# A minibinder against a 3-keto-disaccharide hydrolase domain

The starting design was an 85-residue minibinder that laid four strands and their neighboring loops against a mostly loop-built surface. Its target was a 3-keto-disaccharide hydrolase domain-containing protein from a Chloroflexota bacterium, possibly just one domain of it.

Target sequence: MEGASAEPVFTEEFQIPNYWDQFSDGTTRGQIEDGVYRLTLRNLDSAAWALNGIGRRDFYFSGTASIAQCGTNEGTGLVFRAVNDLNFFAFIISCTGTYKLVEHRNGVVSELLPWTVTGAISRYPAMRNRIGVRVVGQLASLYVNDVFLTTVAGVEQRRGRFGVLVKSNASEVVTAEFDNLSAFEIQP

Starting binder: MSDDDDDAYLEIEDDDGRVYDVWLMNASRQFPDDPTNRPWKLFFEDRREPYVAPFKLPRSATREELIERAREVFREALDEVRRSR

Co-folded model of the target and the binder:
Amino acid sequence: MEGASAEPVFTEEFQIPNYWDQFSDGTTRGQIEDGVYRLTLRNLDSAAWALNGIGRRDFYFSGTASIAQCGTNEGTGLVFRAVNDLNFFAFIISCTGTYKLVEHRNGVVSELLPWTVTGAISRYPAMRNRIGVRVVGQLASLYVNDVFLTTVAGVEQRRGRFGVLVKSNASEVVTAEFDNLSAFEIQP
Amino acid sequence: MSDDDDDAYLEIEDDDGRVYDVWLMNASRQFPDDPTNRPWKLFFEDRREPYVAPFKLPRSATREELIERAREVFREALDEVRRSR
């Protein structure tokens, strides 16, 4: 990983109480269970996310994400440069073998990169992938299973927190699991 | 009012002049509904170890009051961390 520190900023073992957002309501649930972070969404055509606590400006953030019950365009992803629940970026991969990059700005979602096909996404026998985003300045470089996909501009330079996301489409319920999350700070 | 209840990033100086990055997170999703108080979490690092300090603030509090309380919570938490070493 070019430019990254030799030691991670974090390697997530889910040991620090209250460090990750945990919640449960009638539609969404985010919890540490069985050594992973599990995020469940019971609403069509929507998304749910959870954030951790300490932010960085430039970094490589990666993790293993899986969905056992893929519908048509269900998805999972990484959240980064999050200043709150309404302002962040997300790199999302889908069960149909596509990826995108979105910005949430004051709760309004826009696409910095629309759904784009890639062969790098593993969908069989289950949707389980190592996903990563390298952010330097206003550029985000996207990776799936160590395959570079593309670099996207327009990622506002700022300190922001890390998170995870699940996206529903046509499935009544979708659960994503996240494991082996880590981040390396990148120095100018 | 909603901007006053939004997450924040602060730089807070300790008694020795060292500046800490401090993050405030609205914790209303995590903790039960409380009609009087809003739950918060304060995050910082010391010696490359992360720490989190939950606290509560009245829902009527302004952003000024949040920041003032956060400085108090941070100093108490940092003192506790240092005593534990």

Nothing was tested at the bench, so all structures and binding effects here are computed predictions.

The binder's Trp23 and Met25 sat on its second strand, both against target Arg161. Binder Asp6, Asp7 and Tyr9 met a patch formed by target Asn84, Arg159 and Arg161, while the loop carrying binder Arg29 and Gln30 reached the target's Asn18 to Phe23 stretch. On the third strand, binder Phe43 and Glu45 lay against target Ile54.

## The third strand and the loop before it

The first design, p.Arg29Ala + p.Phe31Pro + p.Phe43Trp, was predicted to be severely damaging. Binder Arg29 had formed salt bridges with target Asp21 and Asp85, Phe31 had grazed target Asn18, and Phe43 had rested on target Tyr19, Gly53 and Ile54. The mutant could not be placed reliably. Lost charge pairing, a proline-constrained loop or an oversized indole could each have been responsible.

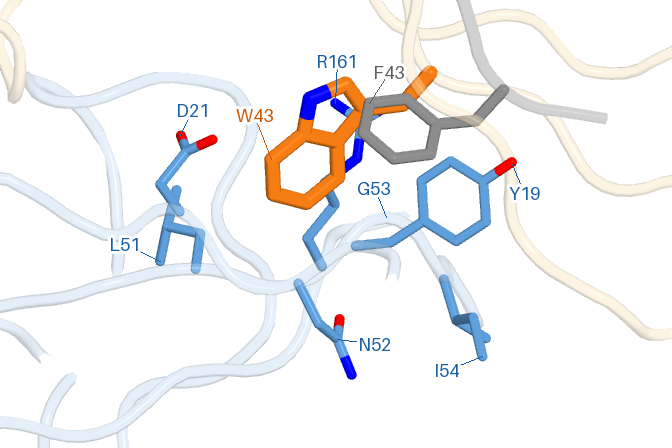
Binder p.Phe43Trp near target Tyr19, Gly53 and Ile54, with the old side chain gray, the new one orange and target residues blue. Throughout, dashed lines are the polar contacts of just the one model drawn; only those that persist from model to model count as bonds in the text.

The calculation strongly disfavored p.Gln30Lys + p.Phe31Asn. Binder Gln30 had hydrogen-bonded to target Asn18 and leaned on target Gln22, whereas Phe31 was only marginally involved. No dependable pose emerged. A lysine side chain cannot accept a hydrogen bond as an amide can, which may have mattered, though losing the neighboring ring could also have reshaped the loop.

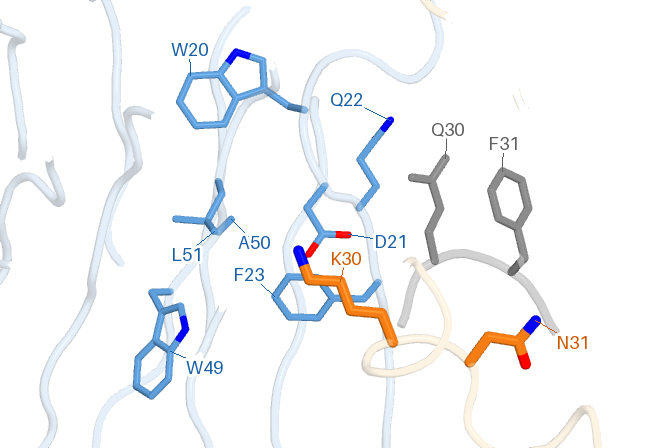
Binder p.Gln30Lys + p.Phe31Asn, overlaid on the earlier pose near target Asp21, Gln22 and Phe23.

Next, p.Tyr9Phe + p.Ala27Arg was expected to hurt badly. Phenylalanine lacks the hydroxyl of binder Tyr9, which had hydrogen-bonded to target Arg159 and lain against it. Binder Ala27 had made no lasting contact, so arginine there may have brought unwelcome bulk or charge. Without a trustworthy pose, neither explanation could be checked.

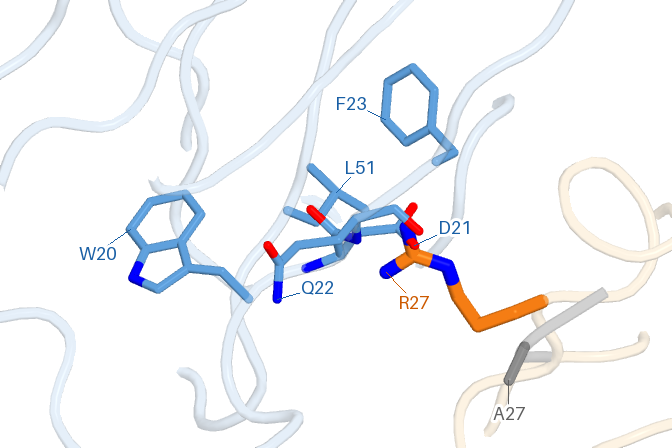
Binder p.Ala27Arg, overlaid on the earlier pose near target Trp20, Asp21 and Leu51.

Still on the starting scaffold, p.Asp6Gln + p.Asp33Glu + p.Phe43Val was predicted to be advantageous and became the incumbent. Binder Gln6 preserved the hydrogen bond to target Asn84, and position 33 stayed off the interface. Val43 kept target Tyr19 and Gly53 but gave up Ile54, which binder Pro50 picked up.

Other contacts shifted too. Target Asp21 exchanged its salt bridge with binder Arg29 for one with binder Lys41, binder Met25 moved from target Asp21 to Asn52, and Arg29 lost its hydrogen bond to the backbone of target Trp49. The smaller, strand-friendly valine plausibly let the sheet settle differently, but it was never tested alone.

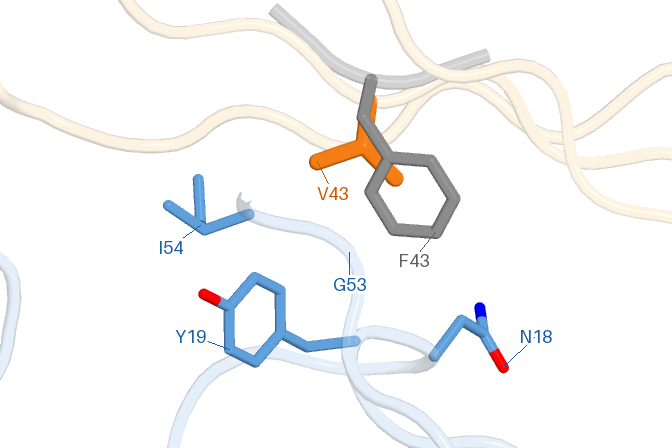
Binder p.Phe43Val beside target Asn18, Tyr19, Gly53 and Ile54.

## The second strand and the binder's loops

The combination p.Trp23Glu + p.Arg29Val + p.Gln30Leu was predicted to be very harmful. In the incumbent, binder Trp23 had covered target Gly55, Val83 and Arg159 through Arg161. Binder Arg29 had hydrogen-bonded to target Thr28, and Gln30 to target Asn18. The mutant found no convincing placement. A flat indole suits exposed glycine backbone and arginine side chains, so its loss was a likely contributor, alongside the removal of both polar loop residues.

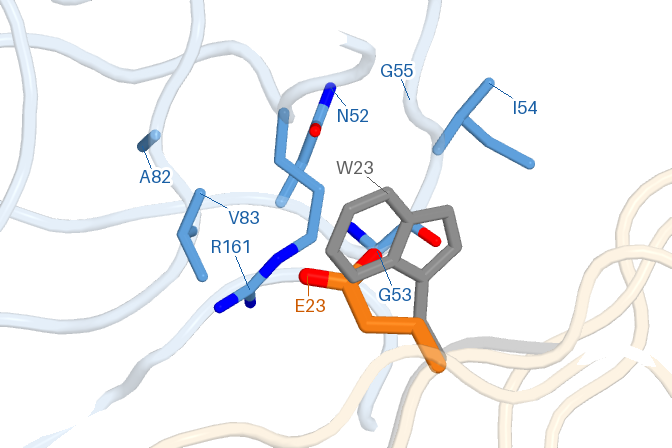
Binder p.Trp23Glu, overlaid on the earlier pose near target Gly55, Val83 and Arg161.

The pair p.Gln30Glu + p.Arg48Gly was expected to help, and both mutations joined the incumbent. Binder Glu30 stayed against target Gln22 but dropped the hydrogen bond to target Asn18, while Gly48 gave up the salt bridge that Arg48 had made with target Glu7. Binder Lys41 also lost its pairing with target Asp21, Met25 left target Arg161, and Pro50 left target Ile16. These losses did not explain the improvement, although glycine may have eased the loop's conformation.

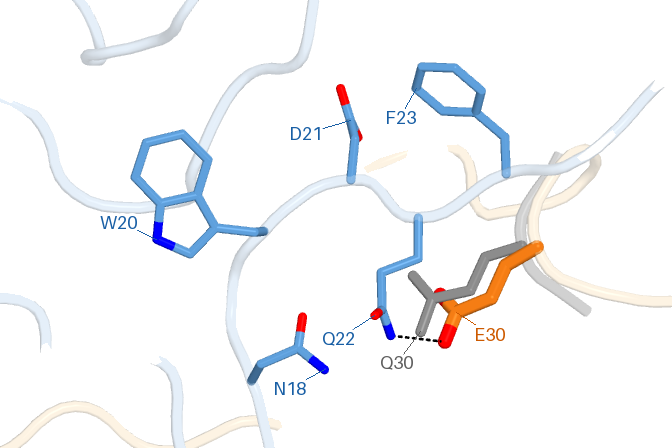
Binder p.Gln30Glu beside target Asn18, Asp21 and Gln22.

## The N-terminal loop and its partners across the binder

With p.Asp5Leu + p.Arg38Phe, the change was predicted to be harmless but brought no gain, so it was not kept. Neither binder position held a steady target contact before or after, and the new hydrophobic side chains apparently found nothing on the target to bury against.

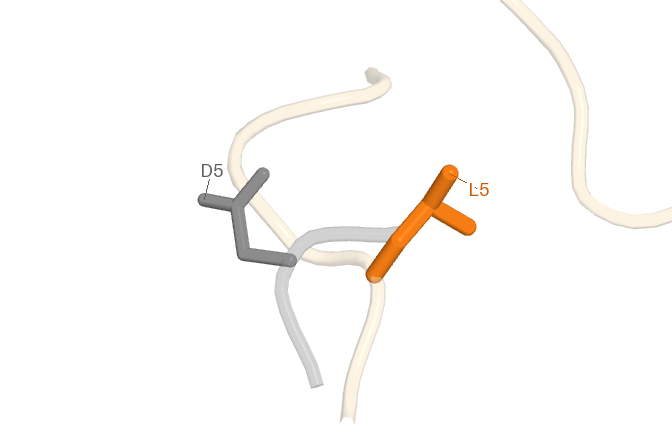
Binder p.Asp5Leu, with no target residue near enough to draw.

The design p.Asp7Phe + p.Glu45Asp was heavily disfavored by the calculation. Binder Asp7 had formed a salt bridge with target Arg161 and touched Asn84, while binder Glu45 had paired with target Arg56 and lain along Ile54. No reliable complex was obtained. Phenylalanine removed one charge outright, and aspartate, a methylene shorter than glutamate, may have left the other out of reach.

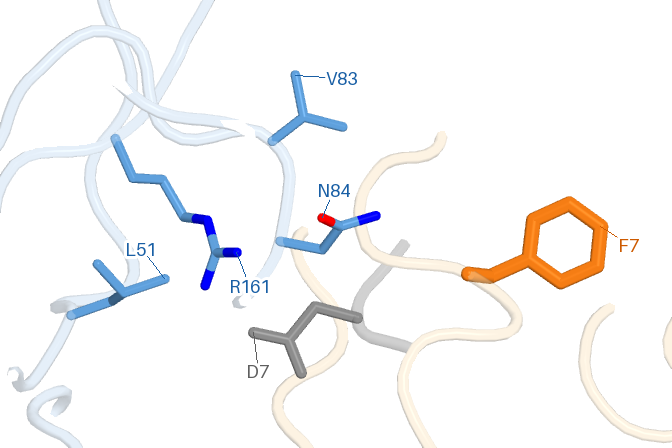
Binder p.Asp7Phe, overlaid on the earlier pose near target Val83, Asn84 and Arg161.

Introducing p.Gln6Glu + p.Arg29Val was predicted to be highly damaging. Binder Gln6 had rested on target Asn84 and Leu86, but Glu6 held no stable contact. Val29 kept target Phe23 and added Gln22, Ser24 and Gln31, while forfeiting the hydrogen bond to target Thr28. Binder Asp7, Tyr9 and Trp23 lost packing against target Asn84, Arg159 and Gly55, respectively. The new loop contacts seemingly failed to offset that loosening. Negative charge at position 6 was an incomplete explanation, since the original aspartate had engaged target Asn84.

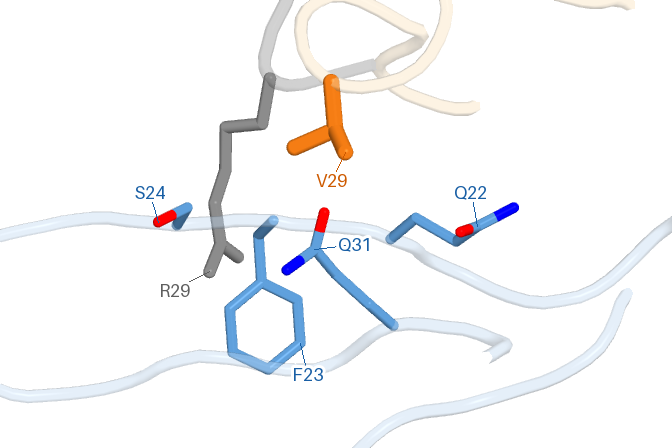
Binder p.Arg29Val near target Gln22, Phe23, Ser24 and Gln31, with the old binder overlaid on the new pose.

## Across the binder's sheet, loops and helix

The triple mutation p.Asp21Glu + p.Met25Phe + p.Glu45His was expected to hurt considerably. The binder's own Asp21 had paired with target Arg159, but Glu21 switched to target Arg56. His45 retained target Ile54 without the salt bridge to Arg56. Binder Met25 had nestled among target Tyr19, Trp20, Asp21 and Asn52, whereas Phe25 met target Gly53 and Arg161. Binder Glu30 also ended up near the like-charged target Asp21. A rigid ring may have fitted less well than flexible methionine, though the rearranged charges were equally plausible culprits.

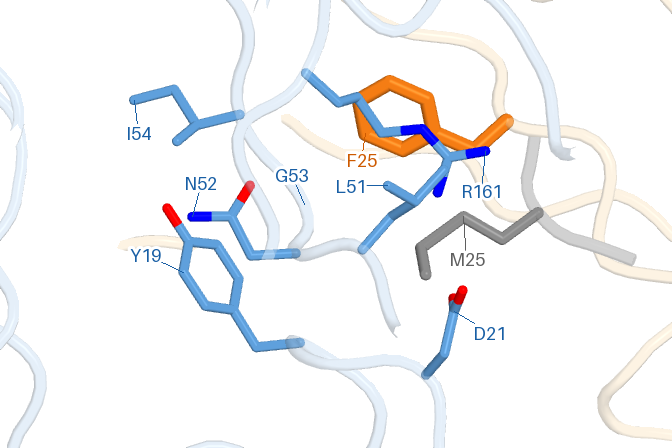
Binder p.Met25Phe among target Tyr19, Asp21, Asn52, Gly53 and Arg161.

The mutations p.Asp14Gly + p.Pro39Val were predicted to be tolerated, with no advantage over the incumbent, which stayed. Both binder strand positions lacked persistent target contacts in either form. Adding glycine and removing proline alter backbone freedom, but here that apparently mattered little to the interface.

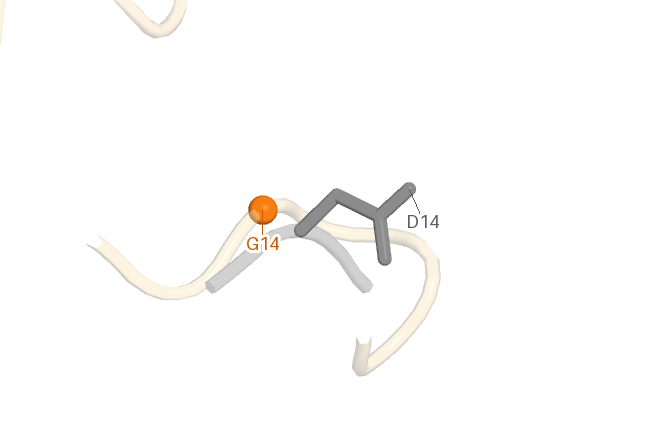
Binder p.Asp14Gly, with no target residue within drawing distance.

For p.Thr36Glu + p.Arg82Lys, the calculation was essentially neutral, and the incumbent was retained. Binder position 36 lay in a loop and position 82 in the helix. Neither engaged the target before or after, which probably explained the indifference.

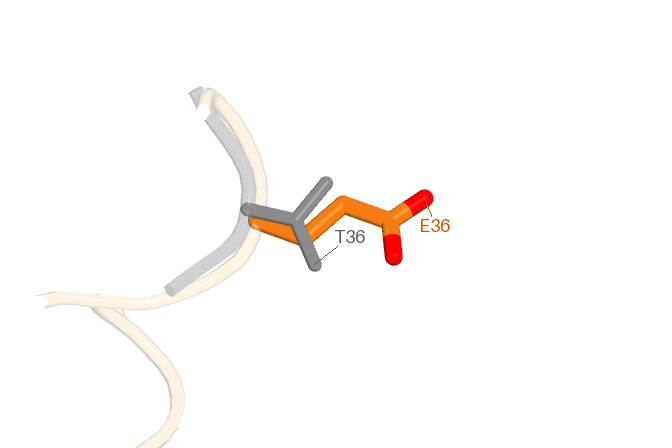
Binder p.Thr36Glu, with no target residue close enough to show.

## The target's Gln22 loop and its arginines

The design p.Glu30Ile + p.Lys41Met was predicted to be seriously harmful. Binder Glu30 had lain against target Gln22, and Lys41 had hydrogen-bonded to the backbone of target Trp20. The mutant's placement was uncertain. Methionine approximates lysine's shape but lacks its donor group, and isoleucine may have been a poor neighbor for a polar loop.

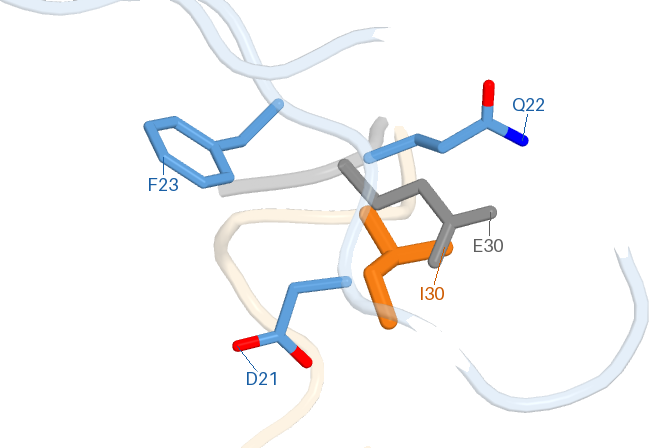
Binder p.Glu30Ile beside target Asp21, Gln22 and Phe23.

Combining p.Tyr9Ala + p.Glu30Phe was sharply disfavored by the calculation. Alanine removed the binder ring that had rested on target Arg159, and phenylalanine replaced the acid beside target Gln22 with a bulky hydrophobe. No credible pose resulted, and either substitution could have been the cause.

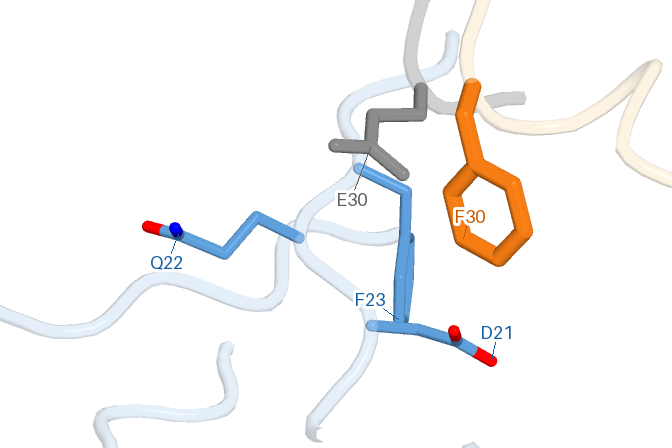
Binder p.Glu30Phe beside target Asp21, Gln22 and Phe23.

The pair p.Asp7Ala + p.Glu45Lys was expected to hurt greatly. It removed the binder acids that had paired with target Arg161 and Arg56, putting a positive charge where the partner of Arg56 had been. The complex could not be modelled with confidence. Lost attraction, perhaps compounded by repulsion, was the natural inference.

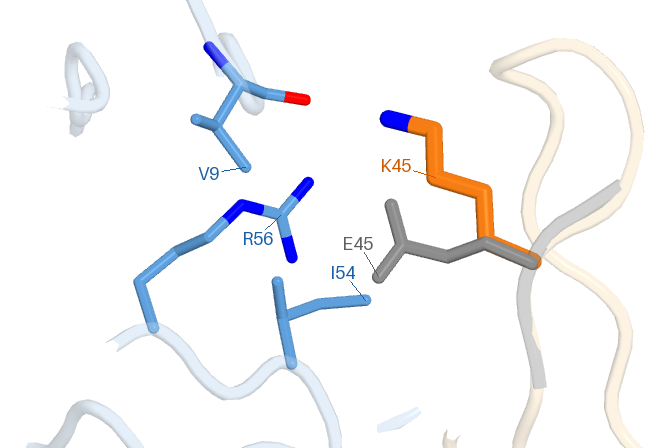
Binder p.Glu45Lys, overlaid on the earlier pose near target Val9, Ile54 and Arg56.

## The interface as a whole

The best design carried p.Asp6Gln + p.Gln30Glu + p.Asp33Glu + p.Phe43Val + p.Arg48Gly. The calculation favored it over the start by a wide margin, and its interface was confidently predicted.

Final binder: MSDDDQDAYLEIEDDDGRVYDVWLMNASREFPEDPTNRPWKLVFEDRGEPYVAPFKLPRSATREELIERAREVFREALDEVRRSR

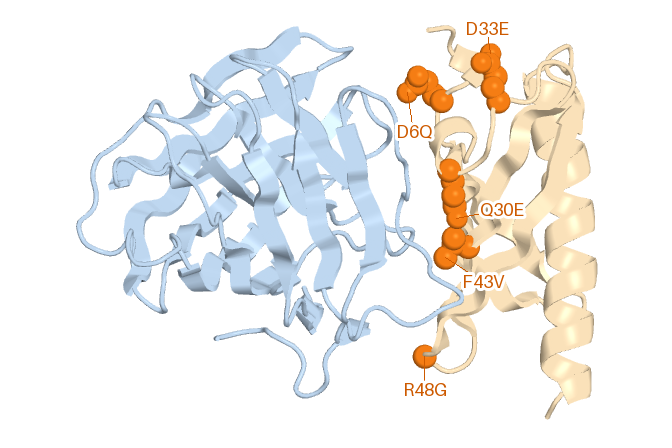
The final complex, with the target pale blue, the binder pale orange and side chains that differ from the start as orange spheres.

Because mutations always came in groups, preferences at single positions remained inferences. The predictions favored binder acids facing the target's arginines: Asp7 for target Arg161, Asp21 for target Arg159, and Glu45 for target Arg56. They also favored keeping aromatic Trp23 over target Gly53, Gly55 and Gly160, Tyr9 against target Arg159, and flexible Met25 beside target Tyr19 and Trp20. Compact binder Val43, Pro50 and Val52 completed the packing on target Tyr19.

Around that core, the favored binder side chains were polar: Gln6 at target Asn84, Arg29 at target Phe23 and Thr28, Glu30 at target Gln22, and Lys41 at the backbone of target Trp20. The predictions argued against designs that removed or resized the arginine-facing acids, replaced Tyr9 or Trp23, stripped the charge from Arg29 or Lys41, put bulkier rings at 25 or 43, or placed lysine or a hydrophobe at 30. Designs that changed only positions away from the target offered no predicted gain.